Shaping an antibody interface against a DUF3791 protein

The target is a DUF3791 domain-containing protein from Bacteroidales: MNKEQQDKAMFVSFCIEQYAKAKNMATEDVVNLFEQYGIAEHFCEFYDVLHTQGGQWLVEEIDKMINERRK

The starting binder is an antibody Fv: VH: QVQLVQSGAEVKKPGASVKVSCKASGYTITDFPINWMRQAPGQGLEWMGWIFAFFKEIKYADKFQGRVTFTLDTSISTAYMELSRLRSDDTAVYYCARGSDSLPGLLYWGQGTLVTVSS VL: DVVMTQSPLSLPVTLGQPASISCRSSQSLDSPLERQLFHWYLQKPGQSPQLLIYKVSDRASGVPDRFSGSGSGTDFTLKISRVEAEDVGVYYCMQLAFSPYTFGQGTKLEIK

Modelled complex:
């Protein structure tokens, strides 16, 4: 796994941890939620823009994405 | 409460280097990028780059690539910007700044460090 | 590099009158995510810049409601409905959607 892939994986792990903490969810449940709604793929695609942003802002963006994709 | 406190004013000769410190308090310095900007007298703001220790990542604006170095000492919660081979047009106030957890702008700014380059 | 162009660069205003500052980007901020990365700063005399408006239109904490922001694509506007003496300073637009991050040249607001 090259440096870019490692950095993106670490960022996705950070998002999972922040979301789990914010929503009081088990990490496993957050992983499943992100898989269901394609959250990890989105955050990898927009890594350059997103990875410098704060954790609370990222949680709010994840909520917006999940709500939009549930329709 | 988040604070960024910078080192004091410096006077340098052309060809020298300067190292400006930015001491962070009220948060864990590795959790956010520290951005560096400068502002020449009577001029606008210019972004120099950032250091983000969580990802072990540094970004330099192309203009400063090869002359600027960002470092971080996590044991004293302090970021450093070093600019080498100084010229008179490097005279400026240098700022560190960071974003917040909840909004995407640069919310917290240091007080600025005047660097004067004169012969 | 994305160039942010402000107009006017000097803005003398009579107390109590409205003011408007334009910022144009050389590259369009087309997506909602990219627009969230456009901000306005105010640098009062002798101070560090302070965040005024973020995400195009959201006021930072403590910013009075006489300040408003709008825009999309390449065109963004900051408005002050009634200028007060404390509004004096230099206003900067900034984008963080594209690297390198760039500021406008600044608009110096003065009371005439």
């Amino acid at each position: 796994m090259n440096k870019e892939q490692q950095d993106k994986a670490m960022f996705v792990s950070f998002c999972i941890e922040q979301y789990a903490k914010a929503k009081n969810m088990a990490t496993e449940d957050v992983v499943n939620l992100f898989e269901q709604y394609g959250i990890a793929e989105h955050f990898c695609e927009f890594y350059d823009v997103l990875h410098t942003q704060g954790g609370q802002w990222l949680v709010e963006e994840i909520d917006k994405m999940i709500n939009e994709r549930r329709k | 409460q988040v604070q960024l406190v910078q080192s004091g004013a410096e006077v340098k000769k052309p060809g020298a280097s300067v190292k400006v410190s930015c001491k962070a308090s009220g948060y864990t310095i590795t959790d956010f990028p520290i951005n560096w900007m400068r502002q020449a007298p009577g001029q606008g703001l210019e972004w120099m780059g950032w250091i983000f220790a969580f990802f072990k990542e540094i970004k330099y604006a192309d203009k400063f690539q090869g002359r600027v170095t960002f470092t971080l000492d996590t044991s004293i919660s302090t970021a450093y910007m070093e600019l080498s081979r100084l010229r008179s047009d490097d005279t400026a106030v240098y700022y560190c700044a960071r974003g917040s957890d909840s909004l995407p702008g640069l919310l917290y700014w240091g007080q600025g460090t005047l660097v004067t380059v004169s012969s | 590099d994305v160039v942010m162009t402000q107009s006017p660069l000097s803005l003398p205003v009579t107390l109590g009158q409205p003011a408007s500052i334009s910022c144009r980007s050389s590259q369009s901020l087309d997506s909602p995510l990219e627009r969230q990365l456009f901000h306005w700063y105010l640098q009062k005399p002798g101070q560090s810049p302070q965040l005024l408006i973020y995400k195009v239109s959201d006021r930072a904490s403590g910013v009075p409601d006489r300040f408003s922001g709008s825009g999309s694509g390449t065109d963004f506007t900051l408005k002050i409905s009634r200028v007060e003496a404390e509004d004096v300073g230099v206003y900067y637009c900034m984008q963080l959607a594209f690297s390198p991050y760039t500021f406008g040249q600044g608009t110096k607001l003065e009371i005439k």

The site spans target helices and the loop from Thr52 to Gly54. Heavy-chain CDR-H2 gathers aromatic rings around target Met10, Phe11, His51 and Thr52, while CDR-H3 and light-chain CDR-L1 converge on target Trp57. Numbering is sequential along each chain. All structures and outcomes here are computed predictions, untested by experiment. Each design is compared with the baseline, the best design so far.

The first design puts aspartate in place of heavy-chain Lys56, and the predicted result is a gain in binding. Either CDR-H2 residue only grazes target Lys3, but reversing the charge near that lysine may turn repulsion into attraction. Asp56 joins the baseline.

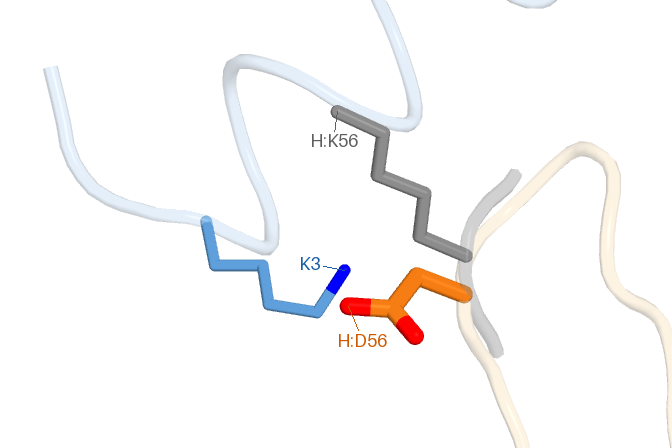
Heavy-chain Lys56 (gray) and its replacement aspartate (orange) appear with target Lys3 (blue). Throughout, dashed lines are the polar contacts of just the one model drawn; the description keeps to bonds found in a majority of the models.

With threonine in place of heavy-chain Ser102, the modelled antibody seems a weaker binder. Both CDR-H3 residues rest against target Gln56, but elsewhere heavy-chain Phe54 loses contact with target Met10. The added methyl group may shift the fit, and serine stays.

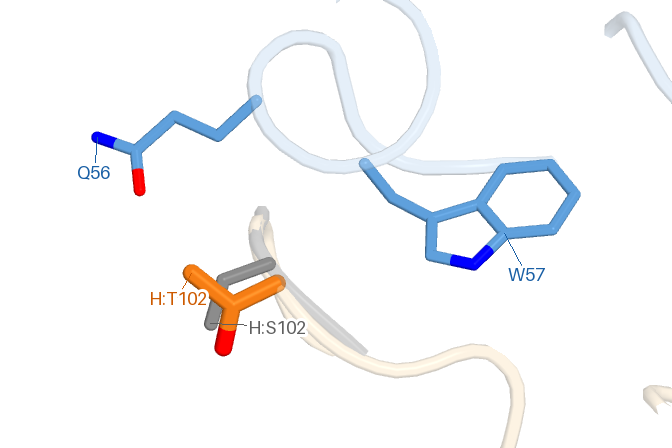
Threonine replaces heavy-chain Ser102 near target Gln56 and Trp57.

Tyrosine in place of heavy-chain Phe55 is predicted to strengthen binding. This CDR-H2 position keeps its backbone hydrogen bond to target Lys3 and its packing against Asp7, Met10, Phe11 and His51, while giving up Tyr47. The contacts do not explain the gain. Tyr55 is carried forward.

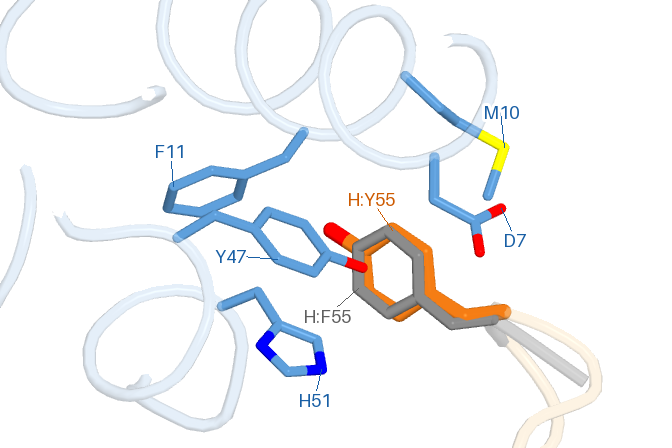
Tyrosine replaces heavy-chain Phe55 among target Asp7, Met10, Phe11, Tyr47 and His51.

Next comes proline in place of heavy-chain Phe52, and its predicted binding is far weaker than the baseline's. The phenyl ring lies against target His51 and Thr52, whereas the variant has no reliable bound structure. Proline removes the aromatic surface and may distort CDR-H2, so Phe52 remains.

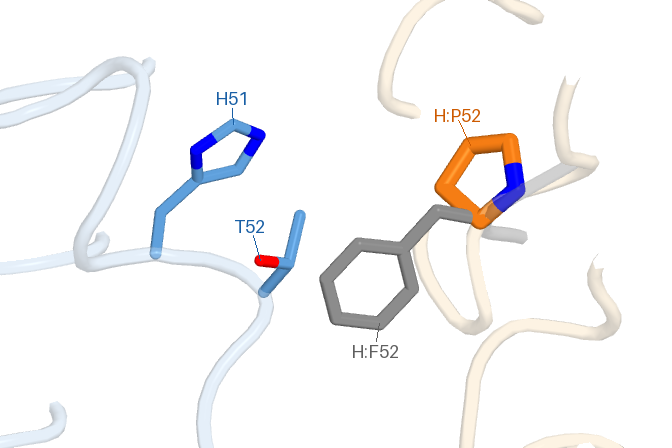
Proline in place of heavy-chain Phe52 is overlaid on the baseline pose beside target His51 and Thr52.

With tyrosine in place of heavy-chain Glu57 and isoleucine in place of heavy-chain Leu103, predicted engagement of the target falls sharply. In the baseline, Glu57 hydrogen-bonds to target His51 and Leu103 brushes target Gln53. The variant cannot be placed with confidence, and this design alone cannot apportion the blame. Neither swap is kept.

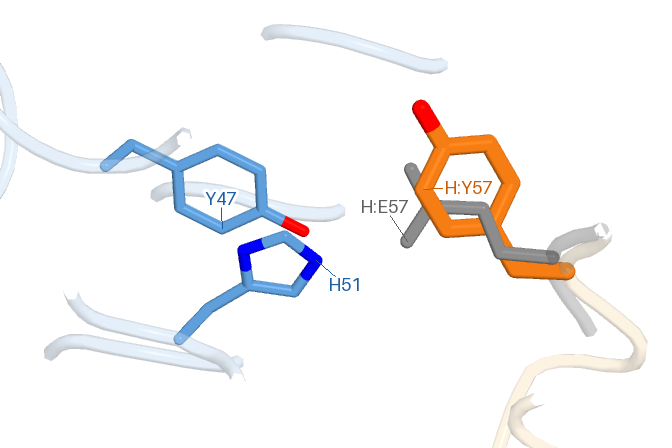
Tyrosine in place of heavy-chain Glu57 is overlaid on the baseline pose near target Tyr47 and His51.

For tyrosine in place of heavy-chain Glu57 alone, the prediction is a large loss of binding. Again the bound arrangement is uncertain, so this swap does harm even without the isoleucine. A bulky neutral ring probably cannot stand in for the carboxylate that pairs with target His51. Glutamate stays.

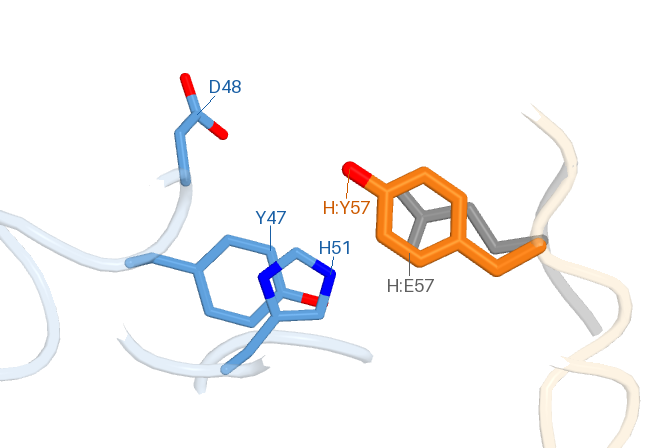
Tyrosine in place of heavy-chain Glu57 is overlaid on the baseline pose with target Tyr47, Asp48 and His51.

Modelled with alanine in place of heavy-chain Gly105 and glycine in place of light-chain Phe98, the antibody appears to bind more strongly. Ala105 in CDR-H3 just reaches target Gln53, where glycine has no lasting contact. Position 98 in CDR-L3 makes no steady target contact in either form. The benefit may come through loop shape, though neither swap can be credited separately. Both enter the baseline.

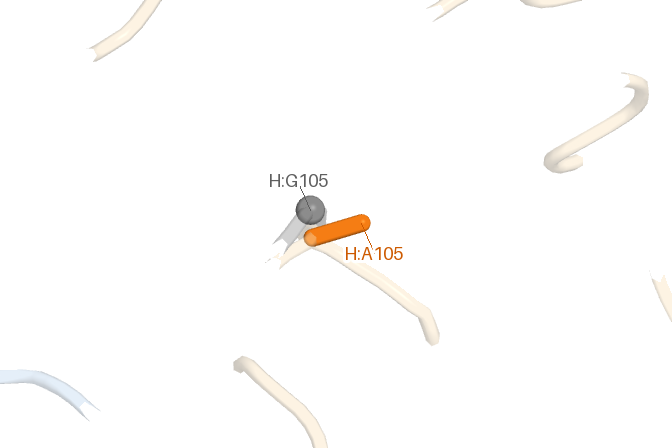
Alanine replaces heavy-chain Gly105, with no target residue near enough to draw.

Leucine in place of heavy-chain Asp101 is predicted to weaken binding greatly. The main-chain hydrogen bonds to target Gln56 and Trp57 survive, and leucine packs against target Gly54 and Gln56, but aspartate's hydrogen bond to the backbone of target Gly55 disappears. Nonpolar contact seems a poor exchange for that bond, and Asp101 is retained.

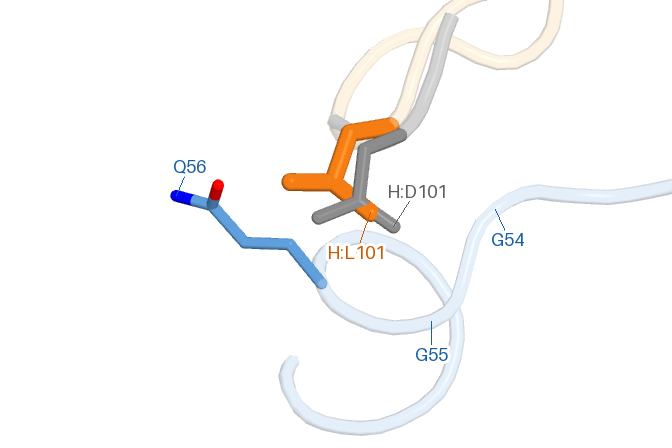
Leucine replaces heavy-chain Asp101 beside target Gly54, Gly55 and Gln56.

The next design has threonine in place of light-chain Leu33, and its computed binding is weaker than the baseline's. Leucine nestles against target Leu50 and Trp57, while threonine only skims Val49 and Leu50. The shorter, more polar side chain probably covers this hydrophobic patch less well. Leucine stays.

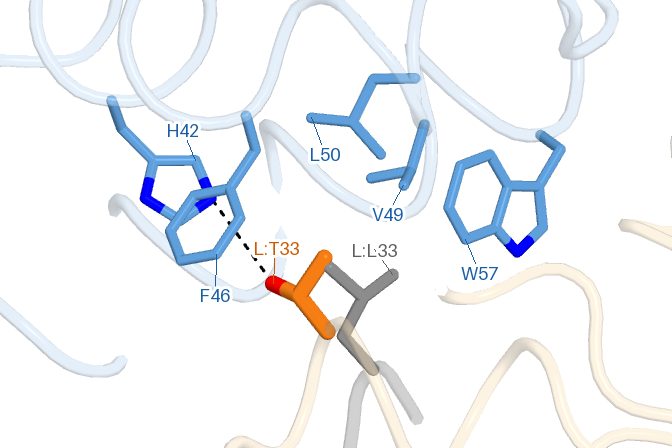
Threonine replaces light-chain Leu33 near target Phe46, Val49, Leu50 and Trp57.

With phenylalanine back in place of heavy-chain Tyr55, predicted engagement wanes. The ring still meets target Met10, Phe11 and His51, but the Asp7 contact and backbone hydrogen bond to Lys3 are lost. Phenylalanine makes both in an earlier baseline, so they may be only part of the explanation. Both comparisons favor tyrosine, which remains.

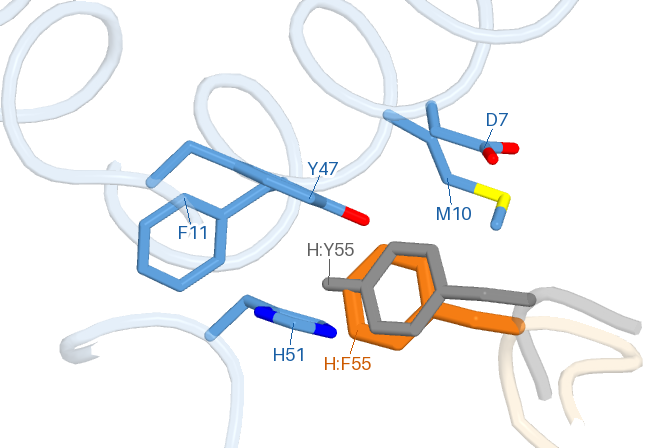
Phenylalanine replaces heavy-chain Tyr55 among target Asp7, Met10, Phe11, Tyr47 and His51.

For serine in place of light-chain Gln36, the prediction is essentially no change in binding. Glutamine hydrogen-bonds to target Trp57 and Glu61 and leans on the tryptophan, which serine scarcely reaches. Those bonds may do little more than repay the cost of displacing water. The baseline keeps Gln36.

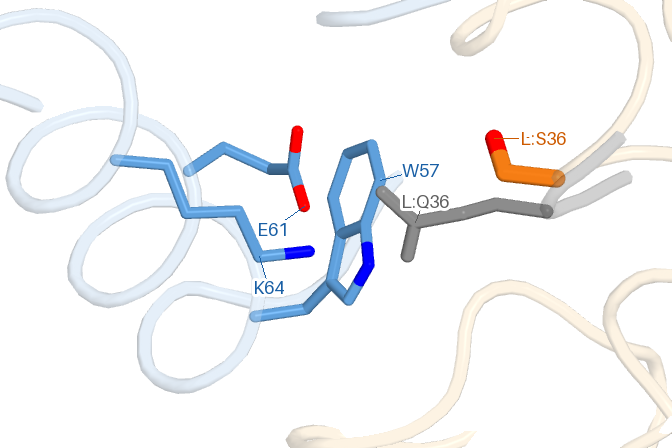
Serine replaces light-chain Gln36 near target Trp57, Glu61 and Lys64.

With arginine in place of heavy-chain Tyr55, the modelled antibody seems a far weaker binder. No dependable complex emerges, so the new contacts are unknown. A flexible, charged chain plausibly suits target Met10 and Phe11 much less than a flat ring does. The swap is dropped.

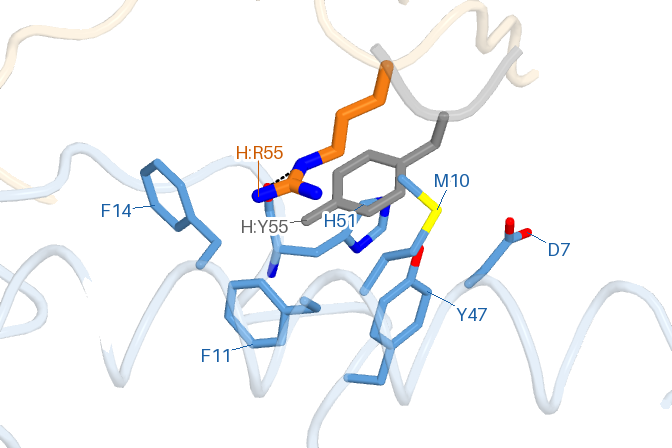
Arginine replaces heavy-chain Tyr55, drawn with target Asp7, Met10, Phe11 and His51.

Tyrosine in place of heavy-chain Asp101 is predicted to weaken binding severely. The variant's position on the target is unresolved, but the ring may be too large for the spot where aspartate bonds to target Gly55. The baseline stands.

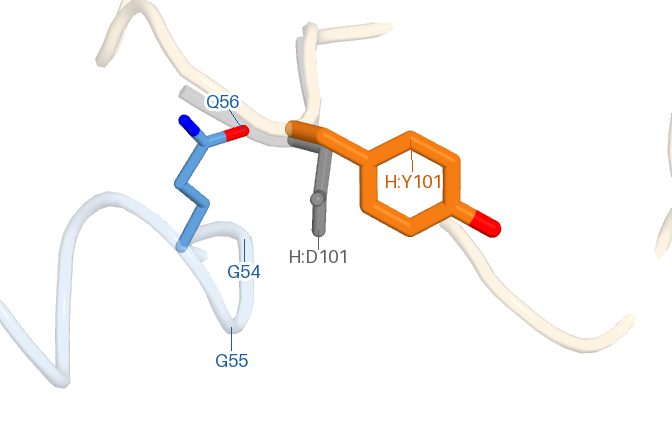
Tyrosine in place of heavy-chain Asp101 is overlaid on the baseline pose beside target Gly54, Gly55 and Gln56.

Another design combines glutamate in place of heavy-chain Phe52 with aspartate in place of heavy-chain Glu57, and its expected binding is far below the baseline's. Glu52 hydrogen-bonds to target His51 but lacks the ring's packing against His51 and Thr52. Asp57 loses the bond to His51 and sits near the like charge of target Asp7. Either change could be costly, and a new contact between heavy-chain Phe54 and target Phe14 apparently cannot compensate. Both swaps are discarded.

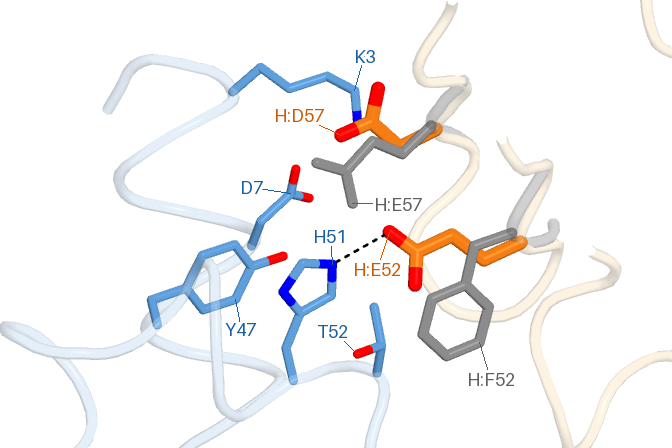
Glutamate and aspartate replace heavy-chain Phe52 and Glu57 near target Asp7, His51 and Thr52.

With glutamate in place of heavy-chain Asp101 and tyrosine in place of heavy-chain Leu103, computed engagement drops steeply. Glu101 preserves the charge and main-chain bonds yet misses target Gly55, while Tyr103 only brushes target Gln53 and Trp57. Glutamate may be too long, although the tyrosine could also contribute. Neither is adopted.

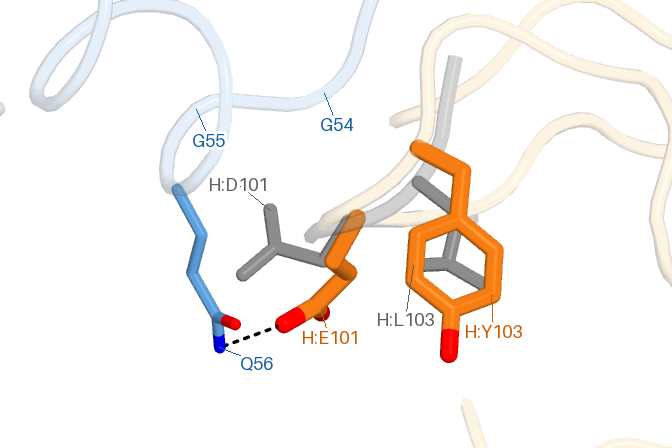
Glutamate and tyrosine replace heavy-chain Asp101 and Leu103, shown with target Gly54, Gly55 and Gln56.

For arginine in place of heavy-chain Ser102, the prediction is about the same binding. Both residues lie against target Gln56. Since threonine fares worse here, branching near the backbone may matter more than length. Serine is retained.

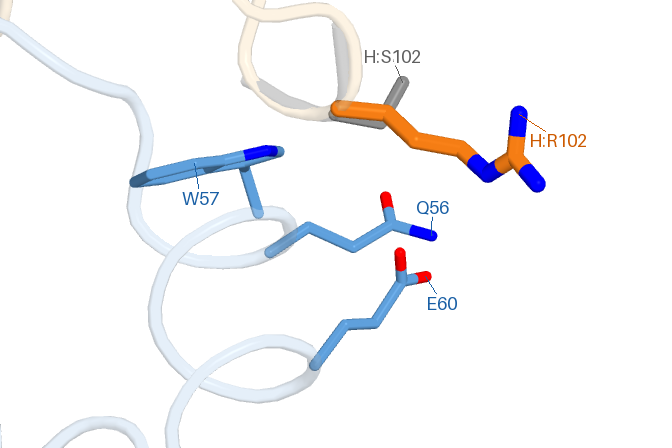
Arginine replaces heavy-chain Ser102 near target Gln56, Trp57 and Glu60.

Modelled with serine in place of heavy-chain Asp101, the antibody appears to bind more weakly. The main-chain bonds persist, but the bond to target Gly55 and the packing against Gln56 vanish. The loss is milder than with leucine or tyrosine, perhaps because a small polar group is easier to accommodate. Aspartate stays.

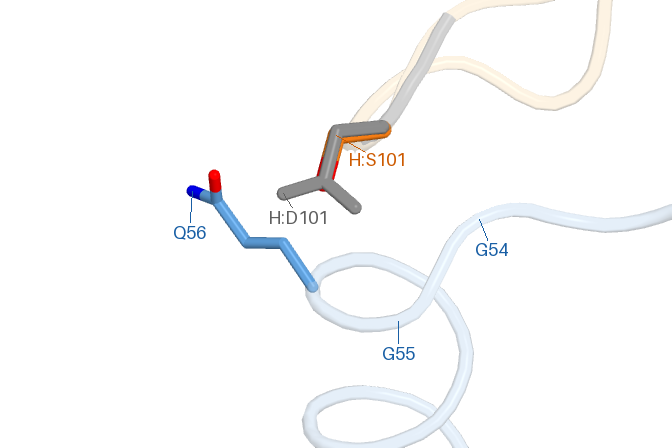
Serine replaces heavy-chain Asp101 beside target Gly54, Gly55 and Gln56.

The best design carries heavy-chain Tyr55, Asp56 and Ala105 with light-chain Gly98. Its interface is modelled with confidence, and its predicted binding is far better than that of the starting antibody.

Its sequence is: VH: QVQLVQSGAEVKKPGASVKVSCKASGYTITDFPINWMRQAPGQGLEWMGWIFAFYDEIKYADKFQGRVTFTLDTSISTAYMELSRLRSDDTAVYYCARGSDSLPALLYWGQGTLVTVSS VL: DVVMTQSPLSLPVTLGQPASISCRSSQSLDSPLERQLFHWYLQKPGQSPQLLIYKVSDRASGVPDRFSGSGSGTDFTLKISRVEAEDVGVYYCMQLAGSPYTFGQGTKLEIK

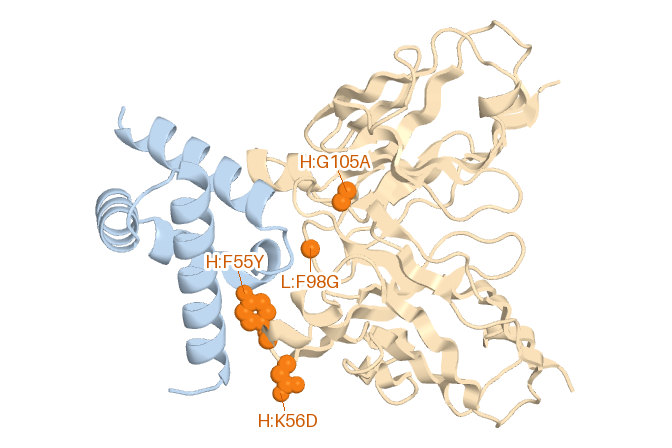
The whole complex shows the target in pale blue and the binder in pale orange, with side chains that differ from the start as orange spheres.

Against this target, the predictions favor aromatic packing flanked by well-placed carboxylates. On the heavy chain, that means phenylalanine at 52 against target His51 and Thr52, tyrosine at 55 against target Met10 and Phe11, glutamate at 57 for target His51, and aspartate at 101 for the backbone of target Gly55. On the light chain, hydrophobic leucine at 33 suits target Leu50 and Trp57. Aspartate is preferred to lysine at heavy-chain 56, and heavy-chain Ala105 with light-chain Gly98 is favored as a pair.

The predictions tolerate serine at light-chain 36 and arginine at heavy-chain 102. They argue against a small polar residue at light-chain 33 and, on the heavy chain, against threonine at 102, losing the aromatic rings at 52 and 55, or trading the carboxylates at 57 and 101 for bulk.